Biochemist: What surface of the target does this minibinder cover?

Structural biologist: It lies across a short, partly hydrophobic helix, the loop that follows, and the C-terminal region of an RNHCP domain-containing protein from Syntrophomonadaceae. The structures are models, so every effect on binding is a prediction rather than a measurement.

Biochemist: The target sequence is: MLKPEGVKLSIQCPACKRSSEEYSWTMKTAAMFSIGEDTCPGVLQVMLATLDGEGEYFDGYRMVCPRCHNGVNFDEIQLPAEEEIRAYAEAAGEEYRNLWL

The 91-residue binder starts as: SLEELRERLREFAEAVEEAVAARRRRMEGVSERDREFIEGALQAFRRLVAPGLLARSEEQHEVAMELLARFRDYLLRIMDEAIREARRRAQ

Computed backbone of the complex, before any changes:
């Protein structure tokens, strides 16, 4: 039985076809795009908004693959199953889900 | 443990803030443009600390520390370069 802290959520890069954990995508994306006063949501937040029918608030969201360093539009990834995303969100906690970077 | 890793990250972030403060005392003559760029980089560094403290595994902590260390090196380098350039202009 999976422990909450052991739950992982993987995203396959459409360019290099390798998978990386959501945290790595969020950290890499934040490192590449959070210069100055601009901020952006974490990848998990965009996934949750998409599941809740509010994805248009993040139209054009770009992410950076932690493996190949290519920029990837969020609409190019295959979204993990809703139950996987929600279990991961529960394990990650509210503070992480609400990060703006 | 994860709490020990968080404490190390906090100590790392504090050391970076101290290194920045030391450099700020030597920024006479640094241009407004360079000051704004440096402030932006500092804010980006600070924003990465929060998700770093929310790492839930050793692997996540390692990802965060690698990125934070690269940002530290970048931030301090652009500060040192700006200070050096300002001092050359004053000669």
């Amino acid at each position: 039985m999976l422990k909450p802290e052991g739950v992982k959520l993987s995203i396959q890069c459409p360019a290099c076809k390798r998978s990386s954990e959501e945290y790595s995508w969020t950290m890499k994306t934040a490192a590449m795009f959070s210069i100055g006063e601009d901020t952006c949501p974490g990848v998990l937040q965009v996934m949750l908004a998409t599941l809740d029918g509010e994805g248009e608030y993040f139209d054009g969201y770009r992410m950076v693959c932690p493996r190949c360093h290519n920029g990837v539009n969020f609409d190019e990834i295959q979204l993990p199953a809703e139950e996987e995303i929600r279990a991961y969100a529960e394990a990650a906690g509210e503070e992480y889900r609400n990060l703006w970077l | 443990s994860l709490e020990e890793l968080r404490e190390r990250l906090r100590e790392f972030a504090e050391a970076v803030e101290e290194a920045v403060a030391a450099r700020r005392r030597r920024m006479e003559g640094v241009s407004e443009r360079d000051r704004e760029f440096i402030e932006g980089a500092l804010q980006a560094f600070r924003r990465l600390v929060a998700p770093g403290l929310l790492a839930r595994s050793e692997e996540q902590h390692e990802v965060a520390m690698e990125l934070l260390a690269r940002f530290r090196d970048y931030l301090l380098r652009i500060m040192d370069e700006a200070i050096r350039e300002a001092r050359r202009r004053a000669q």

What happens on changing binder glutamine 60 to aspartate?

Structural biologist: Gln60, in helix 3, hydrogen bonds to target Glu21 and rests against Tyr23. The mutation is predicted to destabilize the complex greatly. Aspartate keeps only the Tyr23 contact, probably because it cannot donate that hydrogen bond and its charge repels Glu21.

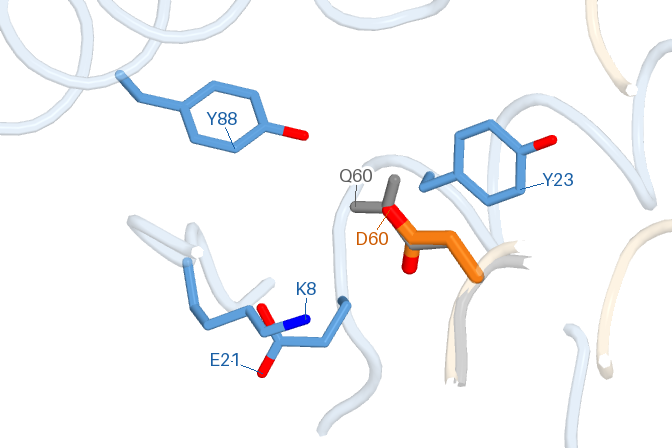
Glutamine 60 to aspartate, with the old side chain gray, the new one orange and target residues, including Glu21 and Tyr23, blue. Only one of the repeated predictions is pictured each time, with dashes for its possible hydrogen bonds; a bond that most other predictions lack is treated as absent in the text.

Biochemist: And proline 51 to leucine?

Structural biologist: Pro51, in helix 2, contacts target Met27, Leu99 and Leu101, with a backbone hydrogen bond to Tyr23. This mutant is predicted to bind better and becomes the incumbent, the design to build on and beat. Leucine keeps those interactions and adds packing against target Tyr23, Thr26 and Tyr96, likely filling this largely hydrophobic pocket more fully.

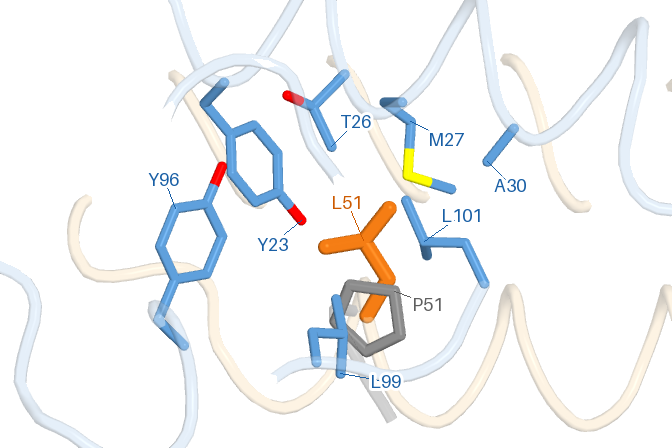
Proline 51 to leucine among target Tyr23, Thr26, Met27, Tyr96, Leu99 and Leu101.

Biochemist: What about alanine 44 to arginine?

Structural biologist: Ala44, in helix 2, touches target Ile35. The predicted effect is neutral, so alanine stays. Arginine reaches target Phe33 and Ser34, but binder Arg47 loses hydrogen bonds to target Ser34 and Gly36, perhaps cancelling any gain.

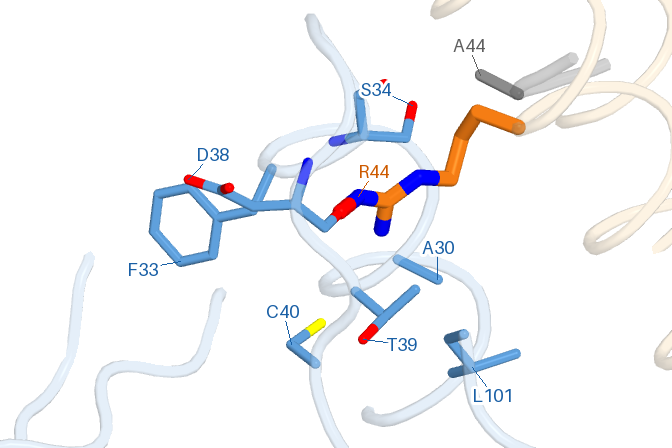
Alanine 44 to arginine near target Phe33 and Ser34.

Biochemist: Leucine 48 to proline?

Structural biologist: Leu48 sits in helix 2 against target Ala30 and Ala31. The change is computed to be highly unfavorable. Proline only grazes target Met27 and, lacking a backbone amide hydrogen, probably strains the helix too.

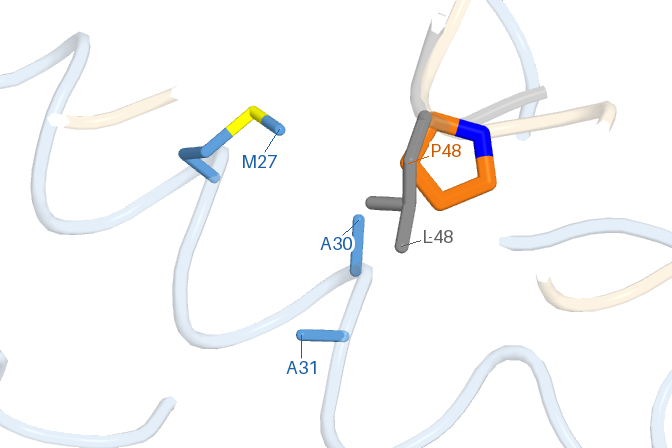
Leucine 48 to proline beside target Met27, Ala30 and Ala31.

Biochemist: How does leucine 67 to glutamate fare?

Structural biologist: Leu67, in helix 3, lies against target Met27 and Lys28. The predicted effect is positive, and Glu67 joins the incumbent. It retains both contacts and forms a salt bridge with Lys28, suggesting that this spot suits a short hydrocarbon stem with a negative tip.

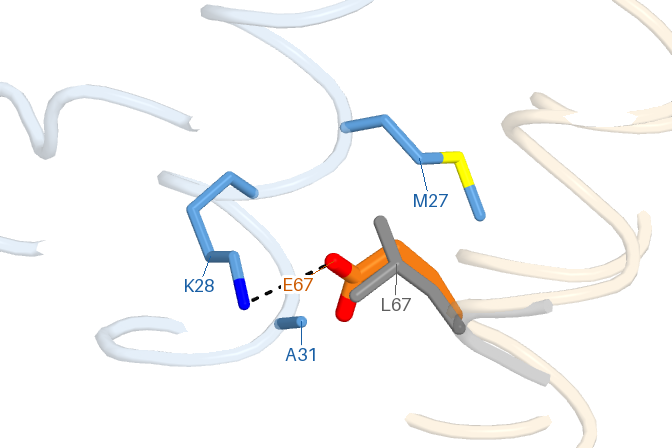
Leucine 67 to glutamate with target Met27, Lys28 and Ala31.

Biochemist: And arginine 33 to glutamate?

Structural biologist: Arg33, in helix 2, has no lasting contact with the target. Predicted binding is essentially unchanged, and the incumbent stands. Glutamate makes none either, which probably explains why reversing the charge matters so little.

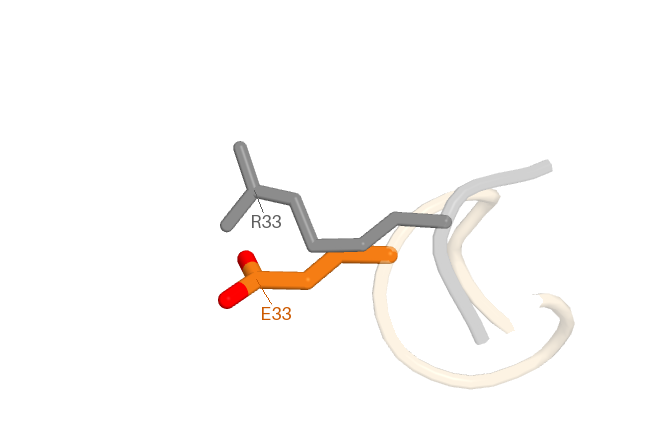
Arginine 33 to glutamate, with no target residue close enough to draw.

Biochemist: Suppose glutamate 14 to arginine, glutamine 43 to methionine, tyrosine 74 to aspartate and arginine 84 to glutamate come together?

Structural biologist: Tyr74, in helix 3, touches target Ile35, while Glu14, Gln43 and Arg84, in helices 1, 2 and 3, lack persistent target contacts. The combination is predicted to stabilize the complex, and all four enter the incumbent. Only Met43 engages the target, at Gly36, and binder positions 71 and 74 let go of Ile35. Methionine may help, but no single mutation can take the credit.

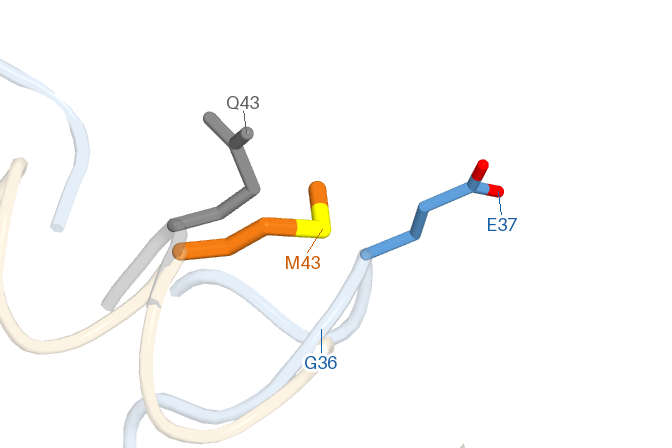
Glutamine 43 to methionine beside target Gly36 and Glu37.

Biochemist: What of leucine 51 to methionine, alanine 55 to methionine, glutamate 59 to phenylalanine and glutamate 67 to isoleucine?

Structural biologist: Leu51 occupies its pocket, loop residue Ala55 brushes target Tyr23, and Glu59 and Glu67 in helix 3 pair with target Lys8 and Lys28. The mutant is predicted to bind worse. Both methionines keep their predecessors' contacts, Phe59 meets target Glu21, and Ile67 stays against Met27 and Lys28. Losing both salt bridges is a plausible cause, though the mutations are not separated.

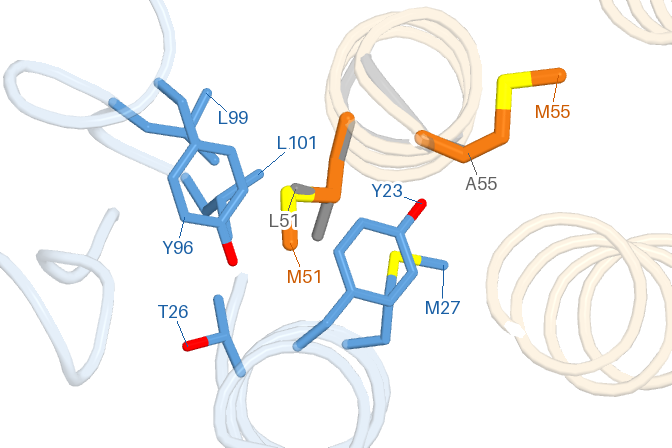
Leucine 51 and alanine 55 to methionine, with target Tyr23, Met27 and Tyr96.

Biochemist: Arginine 47 to histidine?

Structural biologist: From helix 2, Arg47 hydrogen bonds to target Ser34 and the backbones of Gly36 and Leu101, and leans on Thr39. The swap is computed to be unfavorable. Histidine merely skims target Trp100, and the backbone hydrogen bond between binder Gly40 and target Gly36 disappears. It seems too short to sustain arginine's network.

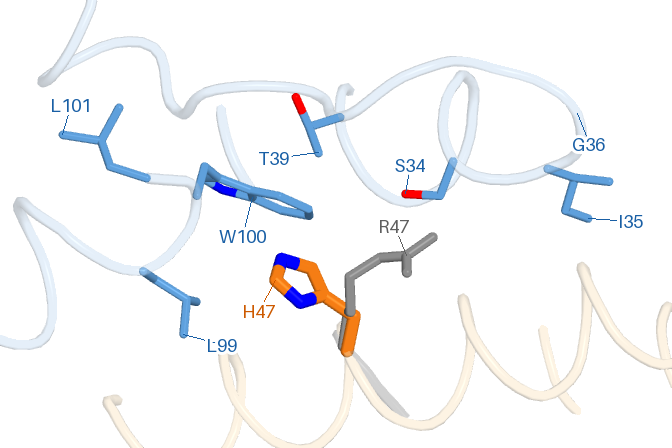
Arginine 47 to histidine near target Ser34, Gly36, Trp100 and Leu101.

Biochemist: What does alanine 64 to methionine do?

Structural biologist: Ala64, in helix 3, nestles against target Tyr23 and Met27. The predicted effect is strongly negative. Methionine touches the same pair, but binder Ala44, Leu48 and Val63 each lose a contact, suggesting that its bulk props the surfaces apart.

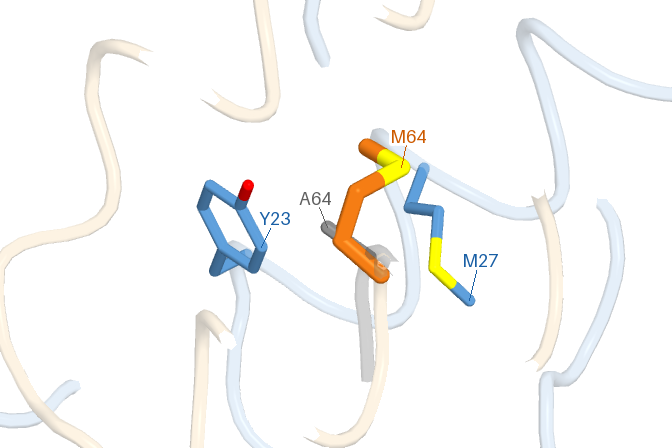
Alanine 64 to methionine against target Tyr23 and Met27.

Biochemist: And arginine 47 to leucine with leucine 51 to proline, alanine 55 to leucine and glutamine 60 to glycine?

Structural biologist: Arg47 holds the target loop, Leu51 fills the pocket, Ala55 borders target Tyr23, and Gln60 bonds to target Glu21. This mutant is predicted to bind far worse. It cannot be placed reliably, so its contacts are unknown, but removing several anchors together is a likely cause.

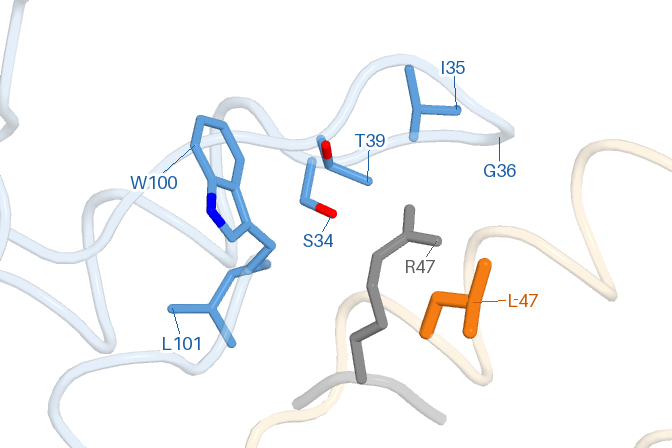
Arginine 47 to leucine, overlaid on the incumbent's pose near target Ser34, Gly36 and Leu101.

Biochemist: How about valine 63 to glutamate?

Structural biologist: Val63, in helix 3, contacts target Tyr23 and Ser24. Glutamate is predicted to destabilize the complex. It gains a hydrogen bond to Ser24 but leaves Tyr23 and approaches target Glu21, while binder Leu48 and Ala64 lose packing. Repulsion and a looser fit probably outweigh the new bond.

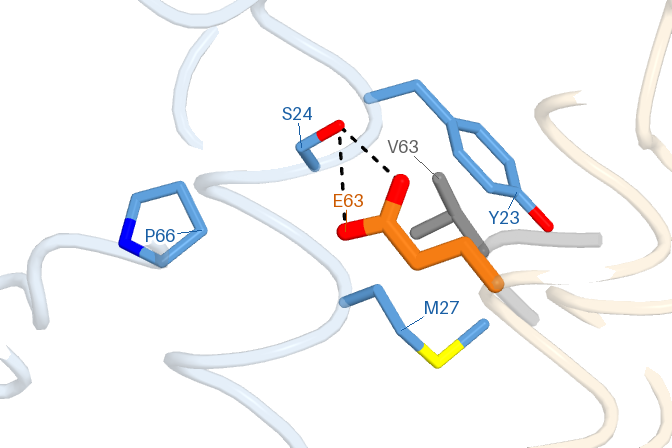
Valine 63 to glutamate beside target Tyr23, Ser24 and Met27.

Biochemist: Take arginine 47 to leucine, leucine 51 to arginine, glycine 52 to alanine and arginine 70 to serine. What follows?

Structural biologist: Arg47 and Leu51 engage the loop and pocket, Gly52 in helix 2 grazes target Tyr23, and Arg70 in helix 3 sits near the similarly charged target Lys28. The set is computed to be very unfavorable. No dependable pose emerges, so I can only suspect the loss of Arg47's hydrogen bonds and a charge aimed into the hydrophobic pocket.

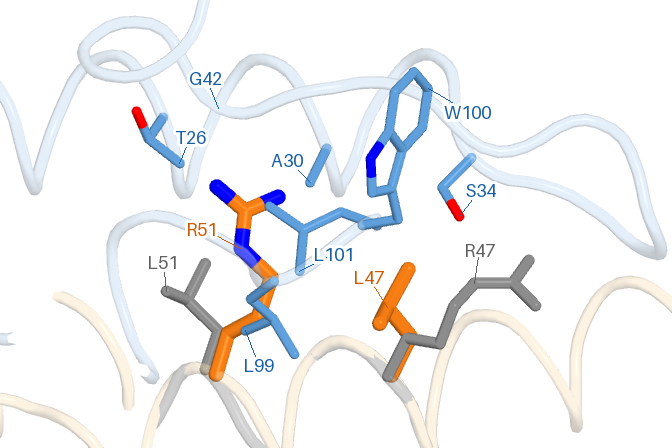
Leucine 51 to arginine and arginine 47 to leucine, overlaid on the incumbent's pose near target Thr26, Ser34 and Leu101.

Biochemist: Alanine 55 to glutamate?

Structural biologist: Ala55 makes only glancing contact with target Tyr23. The predicted effect is large and negative. Glutamate hardly touches Tyr23 either, while binder Met43, Arg47 and Glu67 each lose an interaction. The local contacts do not explain so large a penalty.

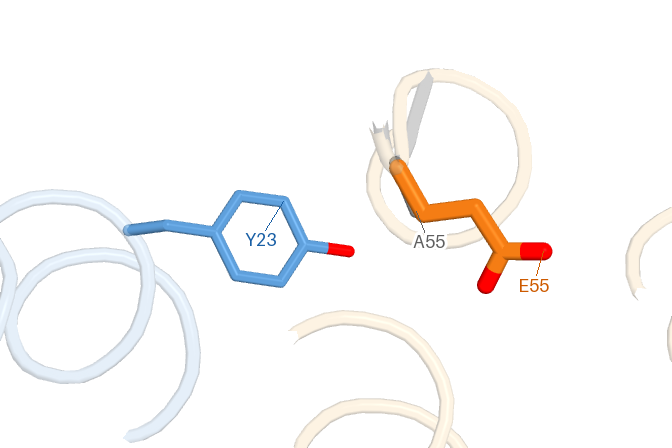
Alanine 55 to glutamate near target Tyr23.

Biochemist: And glutamate 67 to proline?

Structural biologist: Glu67 lies along target Met27 and Ala31 and pairs with Lys28. With proline, the design is predicted to bind worse. Only the Met27 contact survives there, so the lost salt bridge probably contributes, perhaps alongside distortion of helix 3.

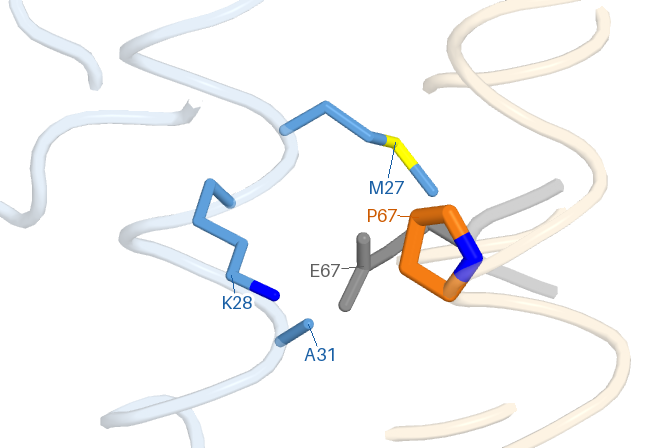
Glutamate 67 to proline with target Met27, Lys28 and Ala31.

Biochemist: What about glycine 40 to glutamate, arginine 56 to histidine, valine 63 to leucine and arginine 70 to glutamine?

Structural biologist: Gly40, in helix 2, bonds backbone to backbone with target Gly36, and loop residue Arg56 hydrogen bonds to target Tyr88. Val63 touches target Tyr23 and Ser24, and Arg70 neighbors target Lys28. Together the mutations are predicted to destabilize the complex severely. Leu63 adds contact with target Met27 and Gln70 removes a like-charge pairing, but both hydrogen bonds vanish, as do Arg47's to target Ser34 and Gly36. Glu40 may crowd the target loop, though its share is uncertain.

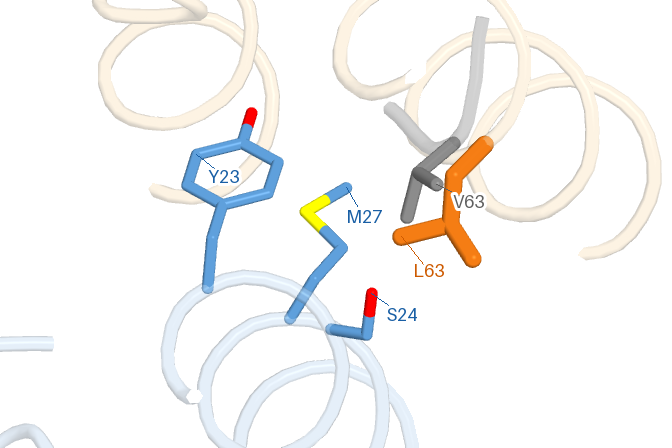
Valine 63 to leucine against target Tyr23, Ser24 and Met27.

Biochemist: Alanine 64 to lysine?

Structural biologist: Ala64's methyl group faces target Tyr23 and Met27. Lysine is computed to be highly unfavorable. The mutant has no trustworthy pose, but alongside the methionine result, it suggests too little room for a long side chain, charged or not.

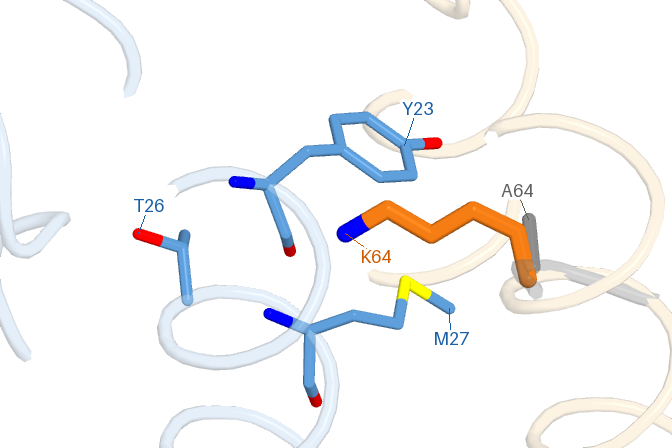
Alanine 64 to lysine, overlaid on the incumbent's pose near target Tyr23, Thr26 and Met27.

Biochemist: And glutamine 60 to asparagine?

Structural biologist: Gln60 still bonds to target Glu21 and touches Tyr23. The predicted effect is about neutral, so glutamine stays. Asparagine preserves the hydrogen bond and the Tyr23 contact. Since aspartate is nearly the same size, the neutral amide appears to matter more than length.

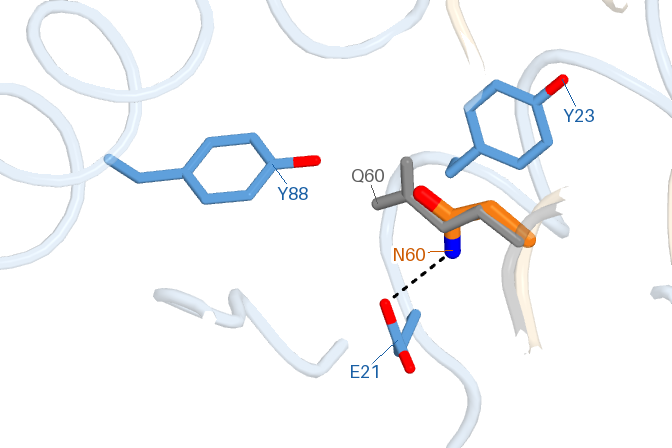
Glutamine 60 to asparagine with target Glu21, Tyr23 and Tyr88.

Biochemist: Which design comes out best overall?

Structural biologist: The incumbent carrying Arg14, Met43, Leu51, Glu67, Asp74 and Glu84, which is predicted to bind far better than the starting design.

Its sequence is: SLEELRERLREFARAVEEAVAARRRRMEGVSERDREFIEGALMAFRRLVALGLLARSEEQHEVAMEELARFRDDLLRIMDEAIEEARRRAQ

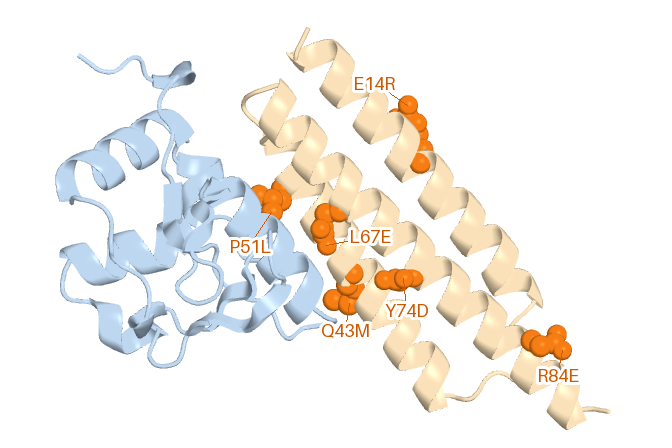
The final complex, with the target pale blue, the binder pale orange and side chains that differ from the start as orange spheres.

Biochemist: So what does this target want from a binder?

Structural biologist: The predictions favor a close hydrophobic fit around target Tyr23 and Met27, with leucines at binder positions 48 and 51, valine at 63 and a small alanine at 64. Around that core they favor matched polar partners: arginine at 47 for the target's Ser34 loop and C-terminus, a neutral amide at 60 for target Glu21, and glutamate at 67 for target Lys28. Binder Gly40, Met43, Arg56 and Glu59 look worth keeping, though they change only in combinations. The predictions argue against long side chains at 64, proline at 48, 51 or 67, and negative charge at 55, 60 or 63.